# Minibinder variants against thioesterase PaaD

Target, thioesterase PaaD: MSTGSITAREMFDADQASQALGIEISELAPGSATVTVTVGETMVNGHGITHGGYVFLLADTAFALACNGYEDSAVAARADIRFLRPTRLGDTLTAVATEKARGGRSGIYDVTVRNGNTVVAEFRGDSRTITR

Starting minibinder, 63 residues: GERLVDEWMVPASEAREKAAYLERAPNKGDYVDPAFPDGFKVKRVRIEKLNDDYRKVIVEAER

Co-folded model of the target and the binder:
């Protein structure tokens, strides 16, 4: 494990929100992360469709892991998401975060959320390191 | 007062919006940085080219 992976993994291990949903890490490196979740009964609305907030949380988790893979810890400064397809109970969602740029205290990350081969959301996260 | 010069890197297409947001600052001119809620007030915001794809948005603030 790289030093960055250990730090990001420690942050994830303490993340009660992610743990409660069953989010799992499948790949982790400085500037990138892949996480998965299977949509459970507590995540769907009255129409059987995954609440967008849980799709956002999955993408946000991938983003947080990717930007915290370096020596300096980072926090979110901006995020936005486009919801492209609904997902439903039993779907397994994969979020892949990829660093687009880092400069000074700023980082910019794209996260693609897939259900199998289908892109269901695109997320953009902007990070700030907490050390000046 | 104490002076701060800080910078953000944003996509070129977003630099004017970012600069405008920093100047408008919803909490009475506070410099907004989620990592440092330390009471600086925005004095000046400017944009510099970093490369074709990105810009620096530079904030001068003081407290």
């Amino acid at each position: 494990m790289s030093t960055g992976s250990i730090t990001a993994r420690e942050m994830f291990d303490a993340d009660q929100a992610s743990q409660a949903l069953g989010i799992e890490i499948s790949e982790l490196a400085p500037g990138s992360a892949t996480v998965t979740v299977t949509v459970g009964e507590t995540m769907v609305n009255g129409h059987g469709i995954t609440h967008g907030g849980y799709v956002f949380l999955l993408a946000d988790t991938a983003f947080a892991l990717a930007c915290n893979g370096y020596e300096d810890s980072a926090v979110a400064a901006r995020a936005d998401i486009r919801f492209l397809r609904p997902t439903r109970l039993g779907d397994t969602l994969t979020a892949v975060a990829t660093e687009k740029a880092r400069g000074g205290r700023s980082g910019i990350y794209d996260v693609t959320v897939r259900n199998g081969n289908t892109v269901v959301a695109e997320f953009r996260g902007d990070s700030r390191t907490i050390t000046r | 007062g104490e002076r701060l010069v800080d910078e953000w890197m944003v996509p070129a297409s977003e630099a004017r919006e970012k600069a405008a947001y920093l100047e408008r600052a919803p909490n009475k001119g506070d410099y907004v940085d989620p990592a440092f809620p330390d009471g600086f007030k925005v004095k000046r915001v400017r944009i510099e080219k970093l490369n074709d794809d990105y810009r620096k948005v530079i904030v001068e603030a003081e407290r």

The site is a stretch of target strands and loops where Val75, Ala77, Ala101, Ile108 and Ile130 offer nonpolar surface among several arginines. The binder meets it mainly with its first strand, its first helix and the loop around residues 33 to 38. Below, residues numbered 75 or higher belong to the target, and lower numbers to the binder.

All structures and binding outcomes here are predictions, with no measurements behind them. Each variant is built on the reference, the best design so far, and its replacements are kept only if it outperforms that design.

## Pro11Gln/Phe36Leu

Binder Pro11 rests on target Ile108 and Arg124, and Phe36 lies against Arg105, Ile130, Thr131 and Arg132. Compared with the reference, this variant shows a large predicted loss of affinity. Gln11 hydrogen-bonds to Arg124 but leaves Ile108, and Leu36 finds no steady partner. The binder shifts, losing the Glu14 salt bridge to Arg124. Either replacement could be responsible.

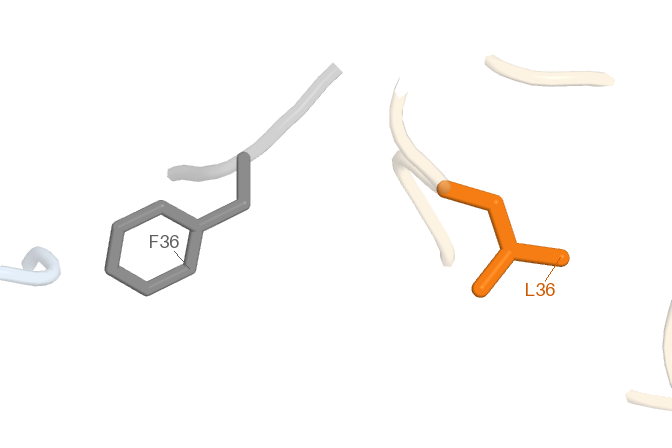
Phe36Leu, with the old binder (side chain gray) laid onto the new pose (side chain orange); target residues, blue in these close-ups, are too distant to be drawn. Throughout, dashed lines are the polar contacts of just the one model drawn; the description keeps to bonds found in a majority of the models.

## Glu14Gln/Phe36Tyr

Glu14, on the helix, forms salt bridges with target Arg78 and Arg124, close to the like-charged Asp126. Phe36 covers Arg105 and residues 130 to 132. With both replacements in place, predicted affinity is lower. Gln14 merely packs on Arg78, and Tyr36 only grazes Arg105. Binder Glu17 picks up a salt bridge to Arg78, perhaps partly offsetting the missing charge.

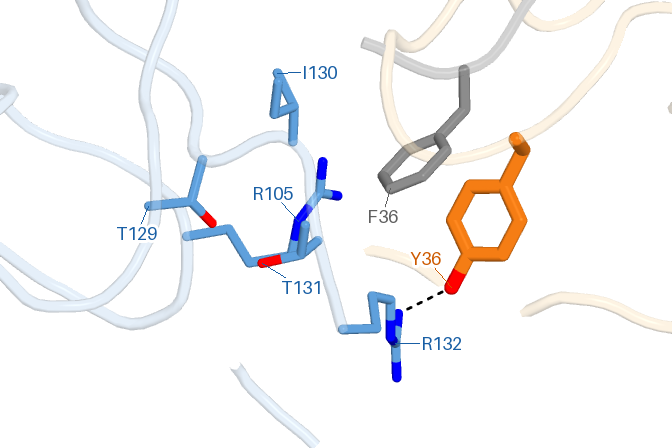
Phe36Tyr beside target Arg105, Ile130, Thr131 and Arg132.

## Glu7Gln/Glu14Trp

Glu7, in the first strand, makes a backbone hydrogen bond to target Arg128, while Glu14 pairs with two arginines. The computed effect on binding is a large reduction. The model cannot place this variant reliably. Exchanging a bridging carboxylate for a bulky indole is a plausible cause, though Gln7 may contribute.

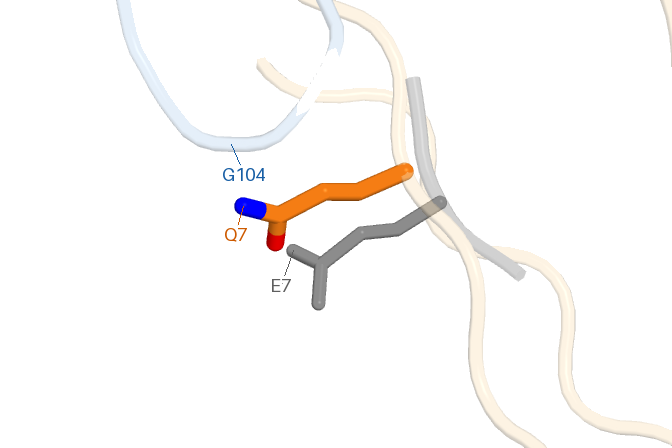
Glu7Gln near target Gly104.

## Leu4Val/Glu7Tyr

Leu4 packs against target Arg132, and Glu7 holds Arg128 through its backbone alone. When these replacements are applied, the modelled interaction strengthens, and the variant becomes the reference.

Tyr7 keeps the backbone bond, lies over Gly103 and Gly104, and hydrogen-bonds to the Gly104 backbone. Glycines leave the main chain exposed, which suits a flat ring. Binder Tyr31 also gains a hydrogen bond to Arg128, while Phe36 leaves Arg105 and Ile130. Val4 has no steady contact, so Tyr7 is the likelier contributor, although the two are not tested separately.

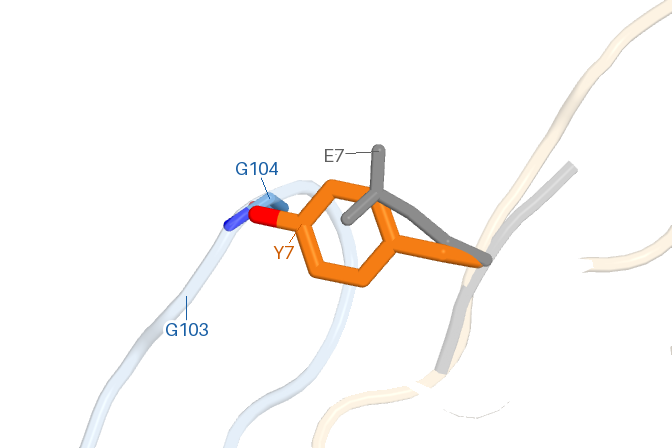
Glu7Tyr with target Gly103 and Gly104.

## Pro34Ile

Pro34, in the binder loop, sits on target Val75 and Ala77. The isoleucine variant is predicted to have much less affinity than the reference. Ile34 makes no lasting contact, and the Tyr31–Arg128 and Asp33–Arg105 links disappear. Proline's constrained backbone probably shapes the loop so that its neighbours reach their partners.

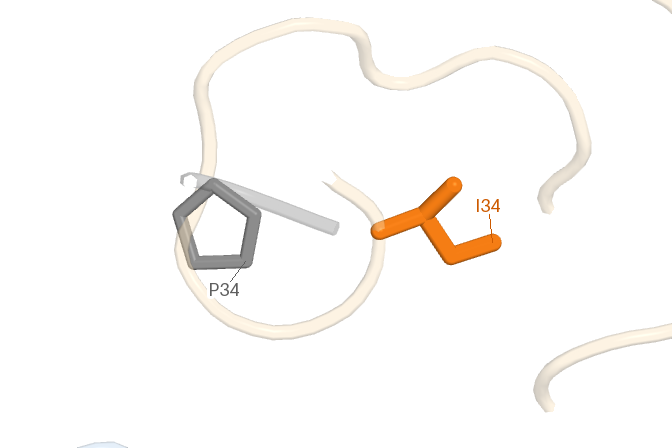
Pro34Ile, with the old binder laid onto the new pose and no target residue near enough to draw.

## Tyr31Trp

Tyr31, in the same loop, hydrogen-bonds to target Arg128. Once tryptophan takes its place, affinity is expected to be far lower. No dependable pose emerges. The indole is larger and lacks the hydroxyl, so it may both lose that bond and disturb the loop.

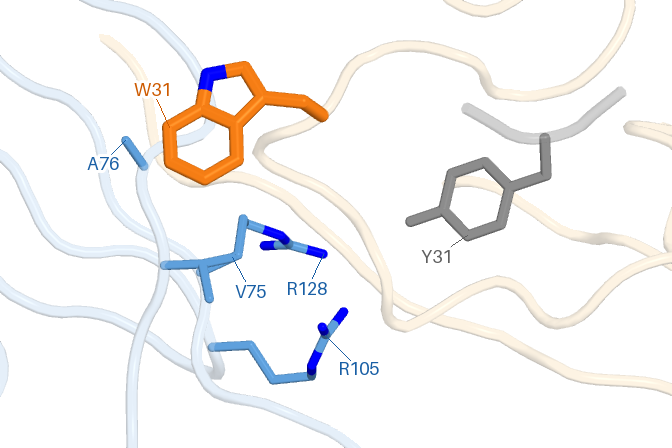
Tyr31Trp laid onto the earlier design's pose, near target Val75, Arg105 and Arg128.

## Phe36Tyr

In the current reference, Phe36 packs only on target Thr131. Judged against that design, the predicted effect of tyrosine is an improvement. This variant is the new reference, carrying Val4, Tyr7 and Tyr36.

Tyr36 packs on Arg132, and Pro34 trades Ala77 for Arg128 and Ile130, though Ala35 loses a backbone bond to Arg105. A ring with a polar tip may suit this arginine-lined edge. The earlier loss with Tyr36 came alongside Gln14 and before Val4 and Tyr7, so either difference could account for the contrast.

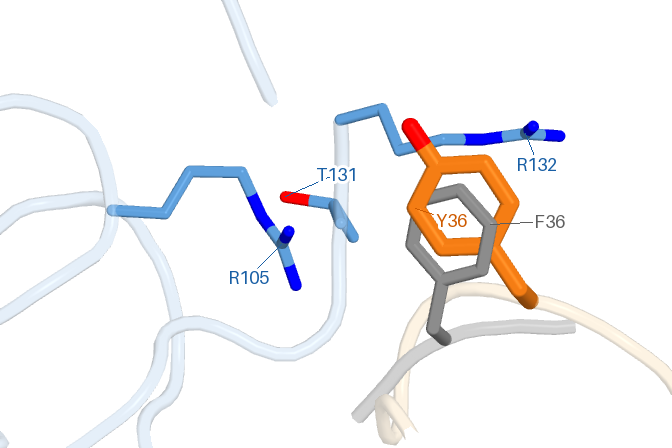
Phe36Tyr among target Arg105, Thr131 and Arg132.

## Glu14Asn

Glu14 still spans target Arg78 and Arg124. With asparagine there, modelled binding weakens sharply, and the binder's placement is uncertain. This single replacement isolates the position: a shorter, neutral side chain cannot form either salt bridge, suggesting that charge and reach outweigh any repulsion from Asp126.

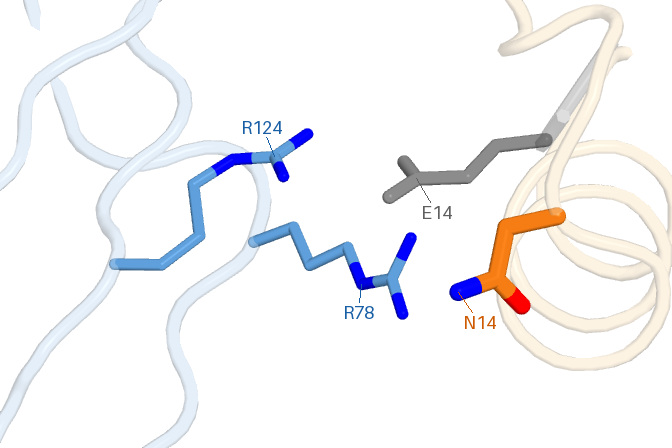
Glu14Asn laid onto the earlier design's pose, by target Arg78 and Arg124.

## Val4Tyr

Val4, early in the first strand, only brushes target Arg132. Relative to the reference, the tyrosine variant loses predicted affinity. Tyr4 gains a hydrogen bond to Arg105, but Tyr36 moves from Arg132 to Thr131, and Pro34 leaves Arg128 and Ile130 for Ala77. The new bond apparently does not repay the loop's rearrangement.

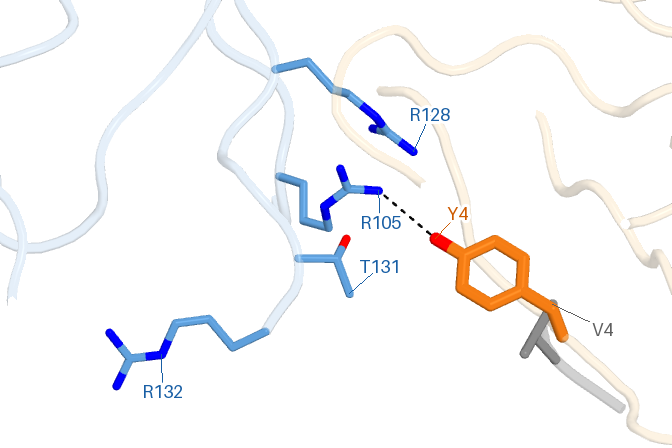
Val4Tyr near target Arg105, Arg128 and Arg132.

## Trp8Asp

Trp8, in the first strand, packs on target Ala77 and Arg128. After the replacement, computed affinity is much lower. Asp8 forms a salt bridge with Arg128 and a hydrogen bond to Ser106, yet the Tyr31–Arg128 and Asp33–Arg105 links are lost. Even beside an arginine, added charge seems a poor substitute for the indole's broad packing surface.

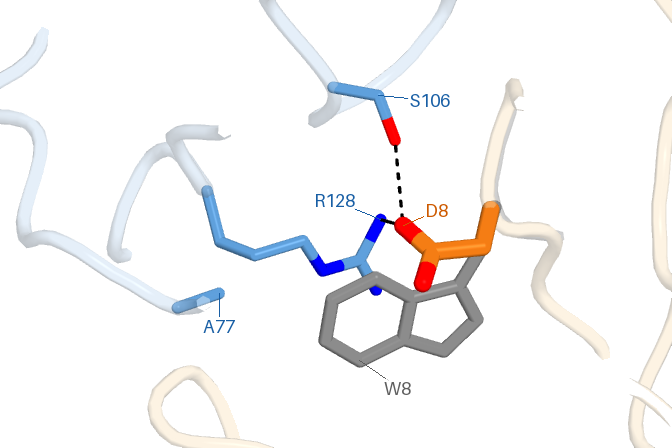
Trp8Asp with target Ala77, Ser106 and Arg128.

## Glu14Lys/Glu17Asp

Both positions are on the helix, where Glu14 bridges target Arg78 and Arg124 and Glu17 lightly touches Arg78. The predicted effect is a steep reduction in binding. Lys14 puts a positive charge beside Arg78, Asp17 has no steady contact, and Pro11 leaves Arg124. The charge reversal is the likelier cause, turning attraction into repulsion.

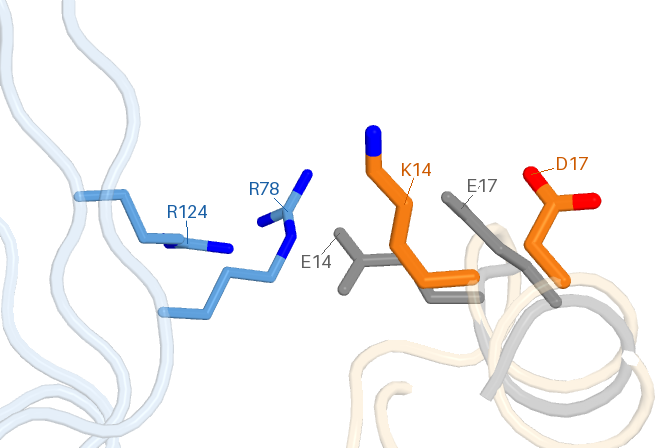
Glu14Lys/Glu17Asp facing target Arg78 and Arg124.

## Met9Gln/Glu17Asp

Met9 packs on target Ala101, Arg102, Gly103 and Ile108, and its backbone hydrogen-bonds to Ser106. Glu17 sits at the fringe, by Arg78. With this pair applied, the interaction is expected to weaken greatly. The model settles on no clear pose. A polar amide may fit Met9's largely nonpolar patch badly, though Asp17 cannot be excluded.

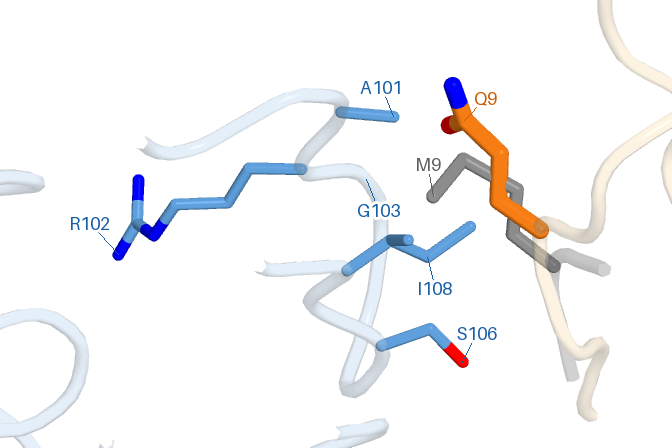
Met9Gln near target Ala101, Gly103, Ser106 and Ile108.

## Trp8Tyr/Met9Val

These strand neighbours cover target Ala77 and Arg128 (Trp8) and the patch from Ala101 to Ile108 (Met9). Against the reference, the variant shows a large drop in predicted affinity. Tyr8 retains only Arg128. Val9 keeps the backbone bond and touches Gly103 and Ser106, but misses Ala101, Arg102 and Ile108. Both smaller side chains probably leave surface uncovered.

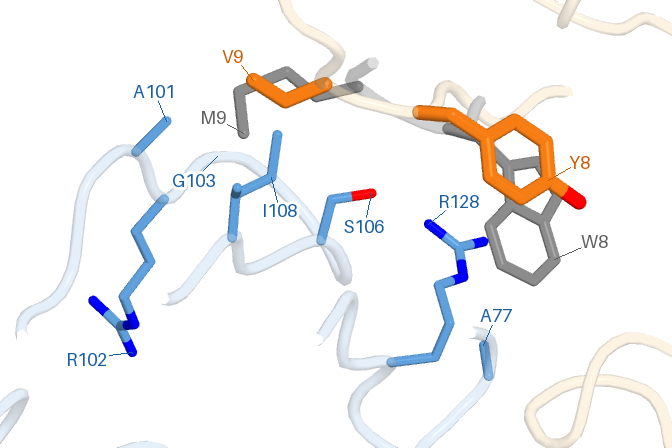
Trp8Tyr/Met9Val with target Ala77, Ala101, Ile108 and Arg128.

## Asp6Asn/Ala35Met

Asp6, in the first strand, forms salt bridges with target Arg105 and Arg128, and loop residue Ala35 rests against Thr131 and Arg132. Once both are replaced, predicted affinity is far lower. Without a trustworthy pose, the loss of charge at position 6 cannot be separated from possible crowding at position 35.

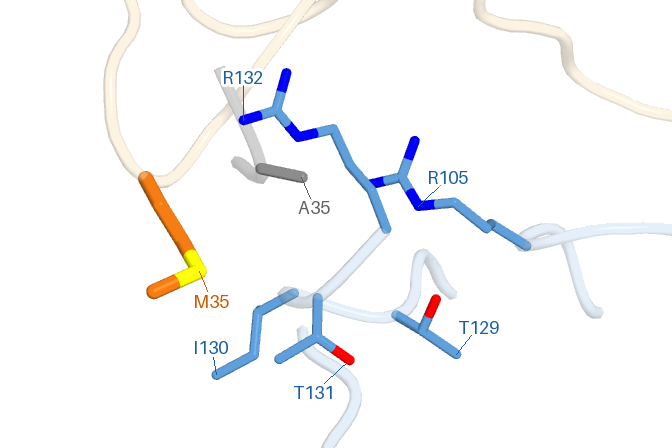
Ala35Met laid onto the earlier design's pose, near target Ile130, Thr131 and Arg132.

## Met9Tyr

Met9 reaches along target residues 101 to 103 and onto Ile108. The modelled effect of tyrosine here is a large reduction in binding, with no convincing placement of the binder. A rigid ring with a hydroxyl presumably cannot follow this surface as the flexible methionine does.

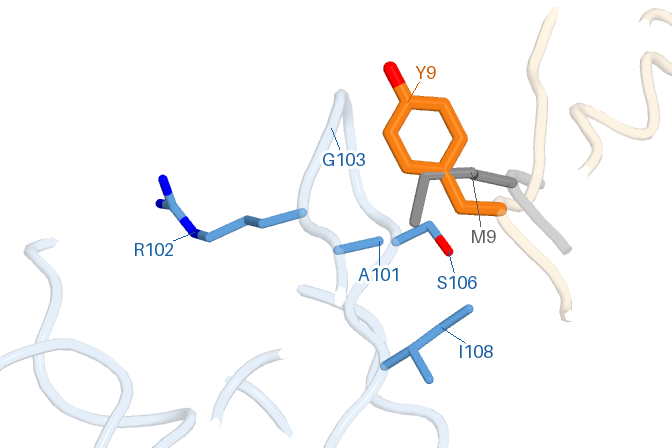
Met9Tyr by target Ala101, Arg102, Gly103 and Ile108.

## Pro34Trp

Pro34 now packs on target Val75, Arg128 and Ile130. When tryptophan is introduced, computed binding weakens greatly. Trp34 touches all three, adds Ala77 and makes a backbone hydrogen bond to Arg105. However, Asp33 loses its salt bridges to Arg105 and Arg128, and Tyr31 loses its hydrogen bond. As with isoleucine, removing proline seems to cost the loop its polar contacts.

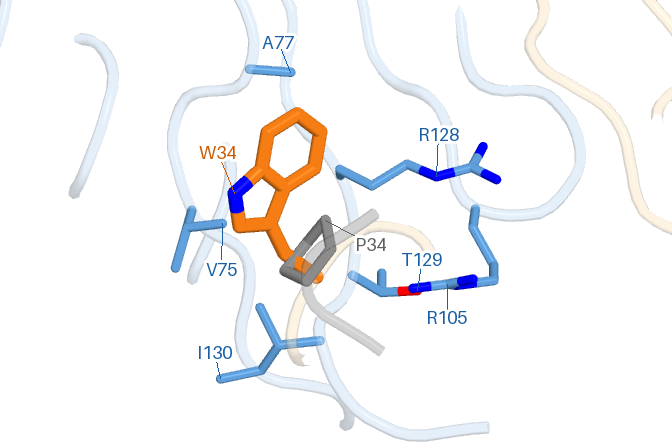
Pro34Trp among target Val75, Ala77, Arg105, Arg128 and Ile130.

## Met9Ile/Tyr36Trp

Met9 covers the patch around target Ala101 and Ile108, and Tyr36 leans on Arg132. Compared with the reference, this variant has much lower predicted affinity. Like valine, Ile9 keeps Gly103 and Ser106 but misses Ala101, Arg102 and Ile108, suggesting that hydrophobicity without reach is insufficient. Trp36 moves to Arg105 and Thr131, and may share in the loss.

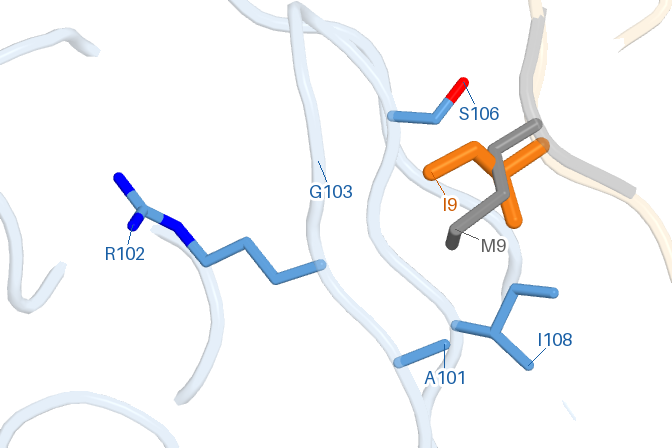
Met9Ile with target Ala101, Gly103, Ser106 and Ile108.

## Val4Phe/Tyr7Asn

Val4 is barely in contact with target Arg132, while Tyr7 lies over Gly103 and Gly104. With these replacements, expected affinity falls a long way. Phe4 finds no steady partner. Asn7 keeps only the backbone bond to Arg128, and Tyr31 loses its own bond to that arginine. This fits a role for the Tyr7 ring, though position 4 changes too.

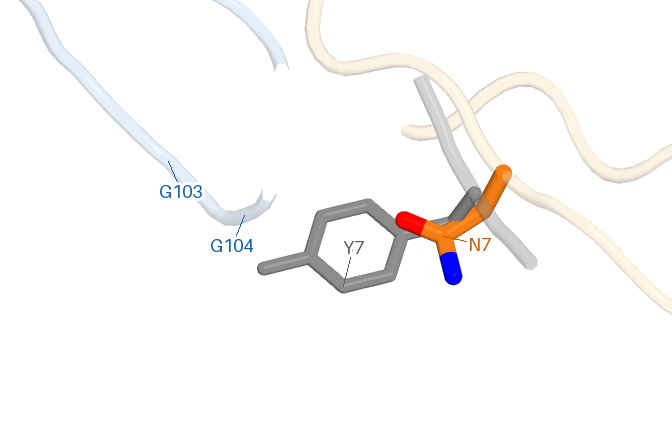
Tyr7Asn beside target Gly103 and Gly104.

## Asp6Lys/Glu14Leu

Asp6 pairs with target Arg105 and Arg128, and Glu14 with Arg78 and Arg124. The predicted effect on binding is a severe reduction, and no reliable pose is found. Lysine would repel the first arginine pair and leucine offers the second no charge, so both probably contribute.

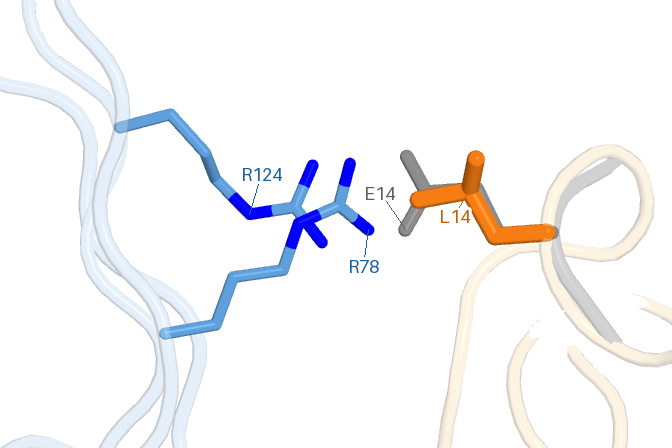
Glu14Leu laid onto the earlier design's pose, near target Arg78 and Arg124.

## The final design

The best design is Leu4Val/Glu7Tyr/Phe36Tyr: GERVVDYWMVPASEAREKAAYLERAPNKGDYVDPAYPDGFKVKRVRIEKLNDDYRKVIVEAER

It is predicted to bind far better than the starting design, and its interface is modelled with confidence.

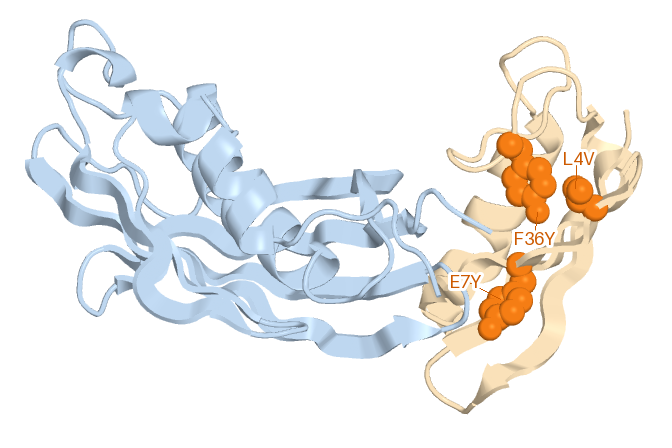
The final complex, with the target pale blue, the binder pale orange and side chains that differ from the start as orange spheres.

## What the target wants from a binder

The predictions favor acidic side chains facing the target's arginines: binder Glu14 between Arg78 and Arg124, and Asp6 and Asp33 against Arg105 and Arg128. Every variant that removes the charge at 6 or 14 fares worse, although only position 14 is tested alone.

Along the first strand, they favor Tyr7 over the target's glycines, the broad Trp8 ring on Ala77 and Arg128, and a long, flexible Met9 reaching Ala101 and Ile108. Binder Pro11 and Tyr54 also pack on Ile108. In the loop, the preferred arrangement has Tyr31 bonded to Arg128, Pro34 apparently setting the shape, and Tyr36 against Arg132.

The models argue against positive charge near the arginines, branched, polar or aromatic substitutes for Met9, and large rings at position 4. They also disfavor gaining a local contact at the expense of the loop's existing ones, as Tyr4, Asp8 and Trp34 each do.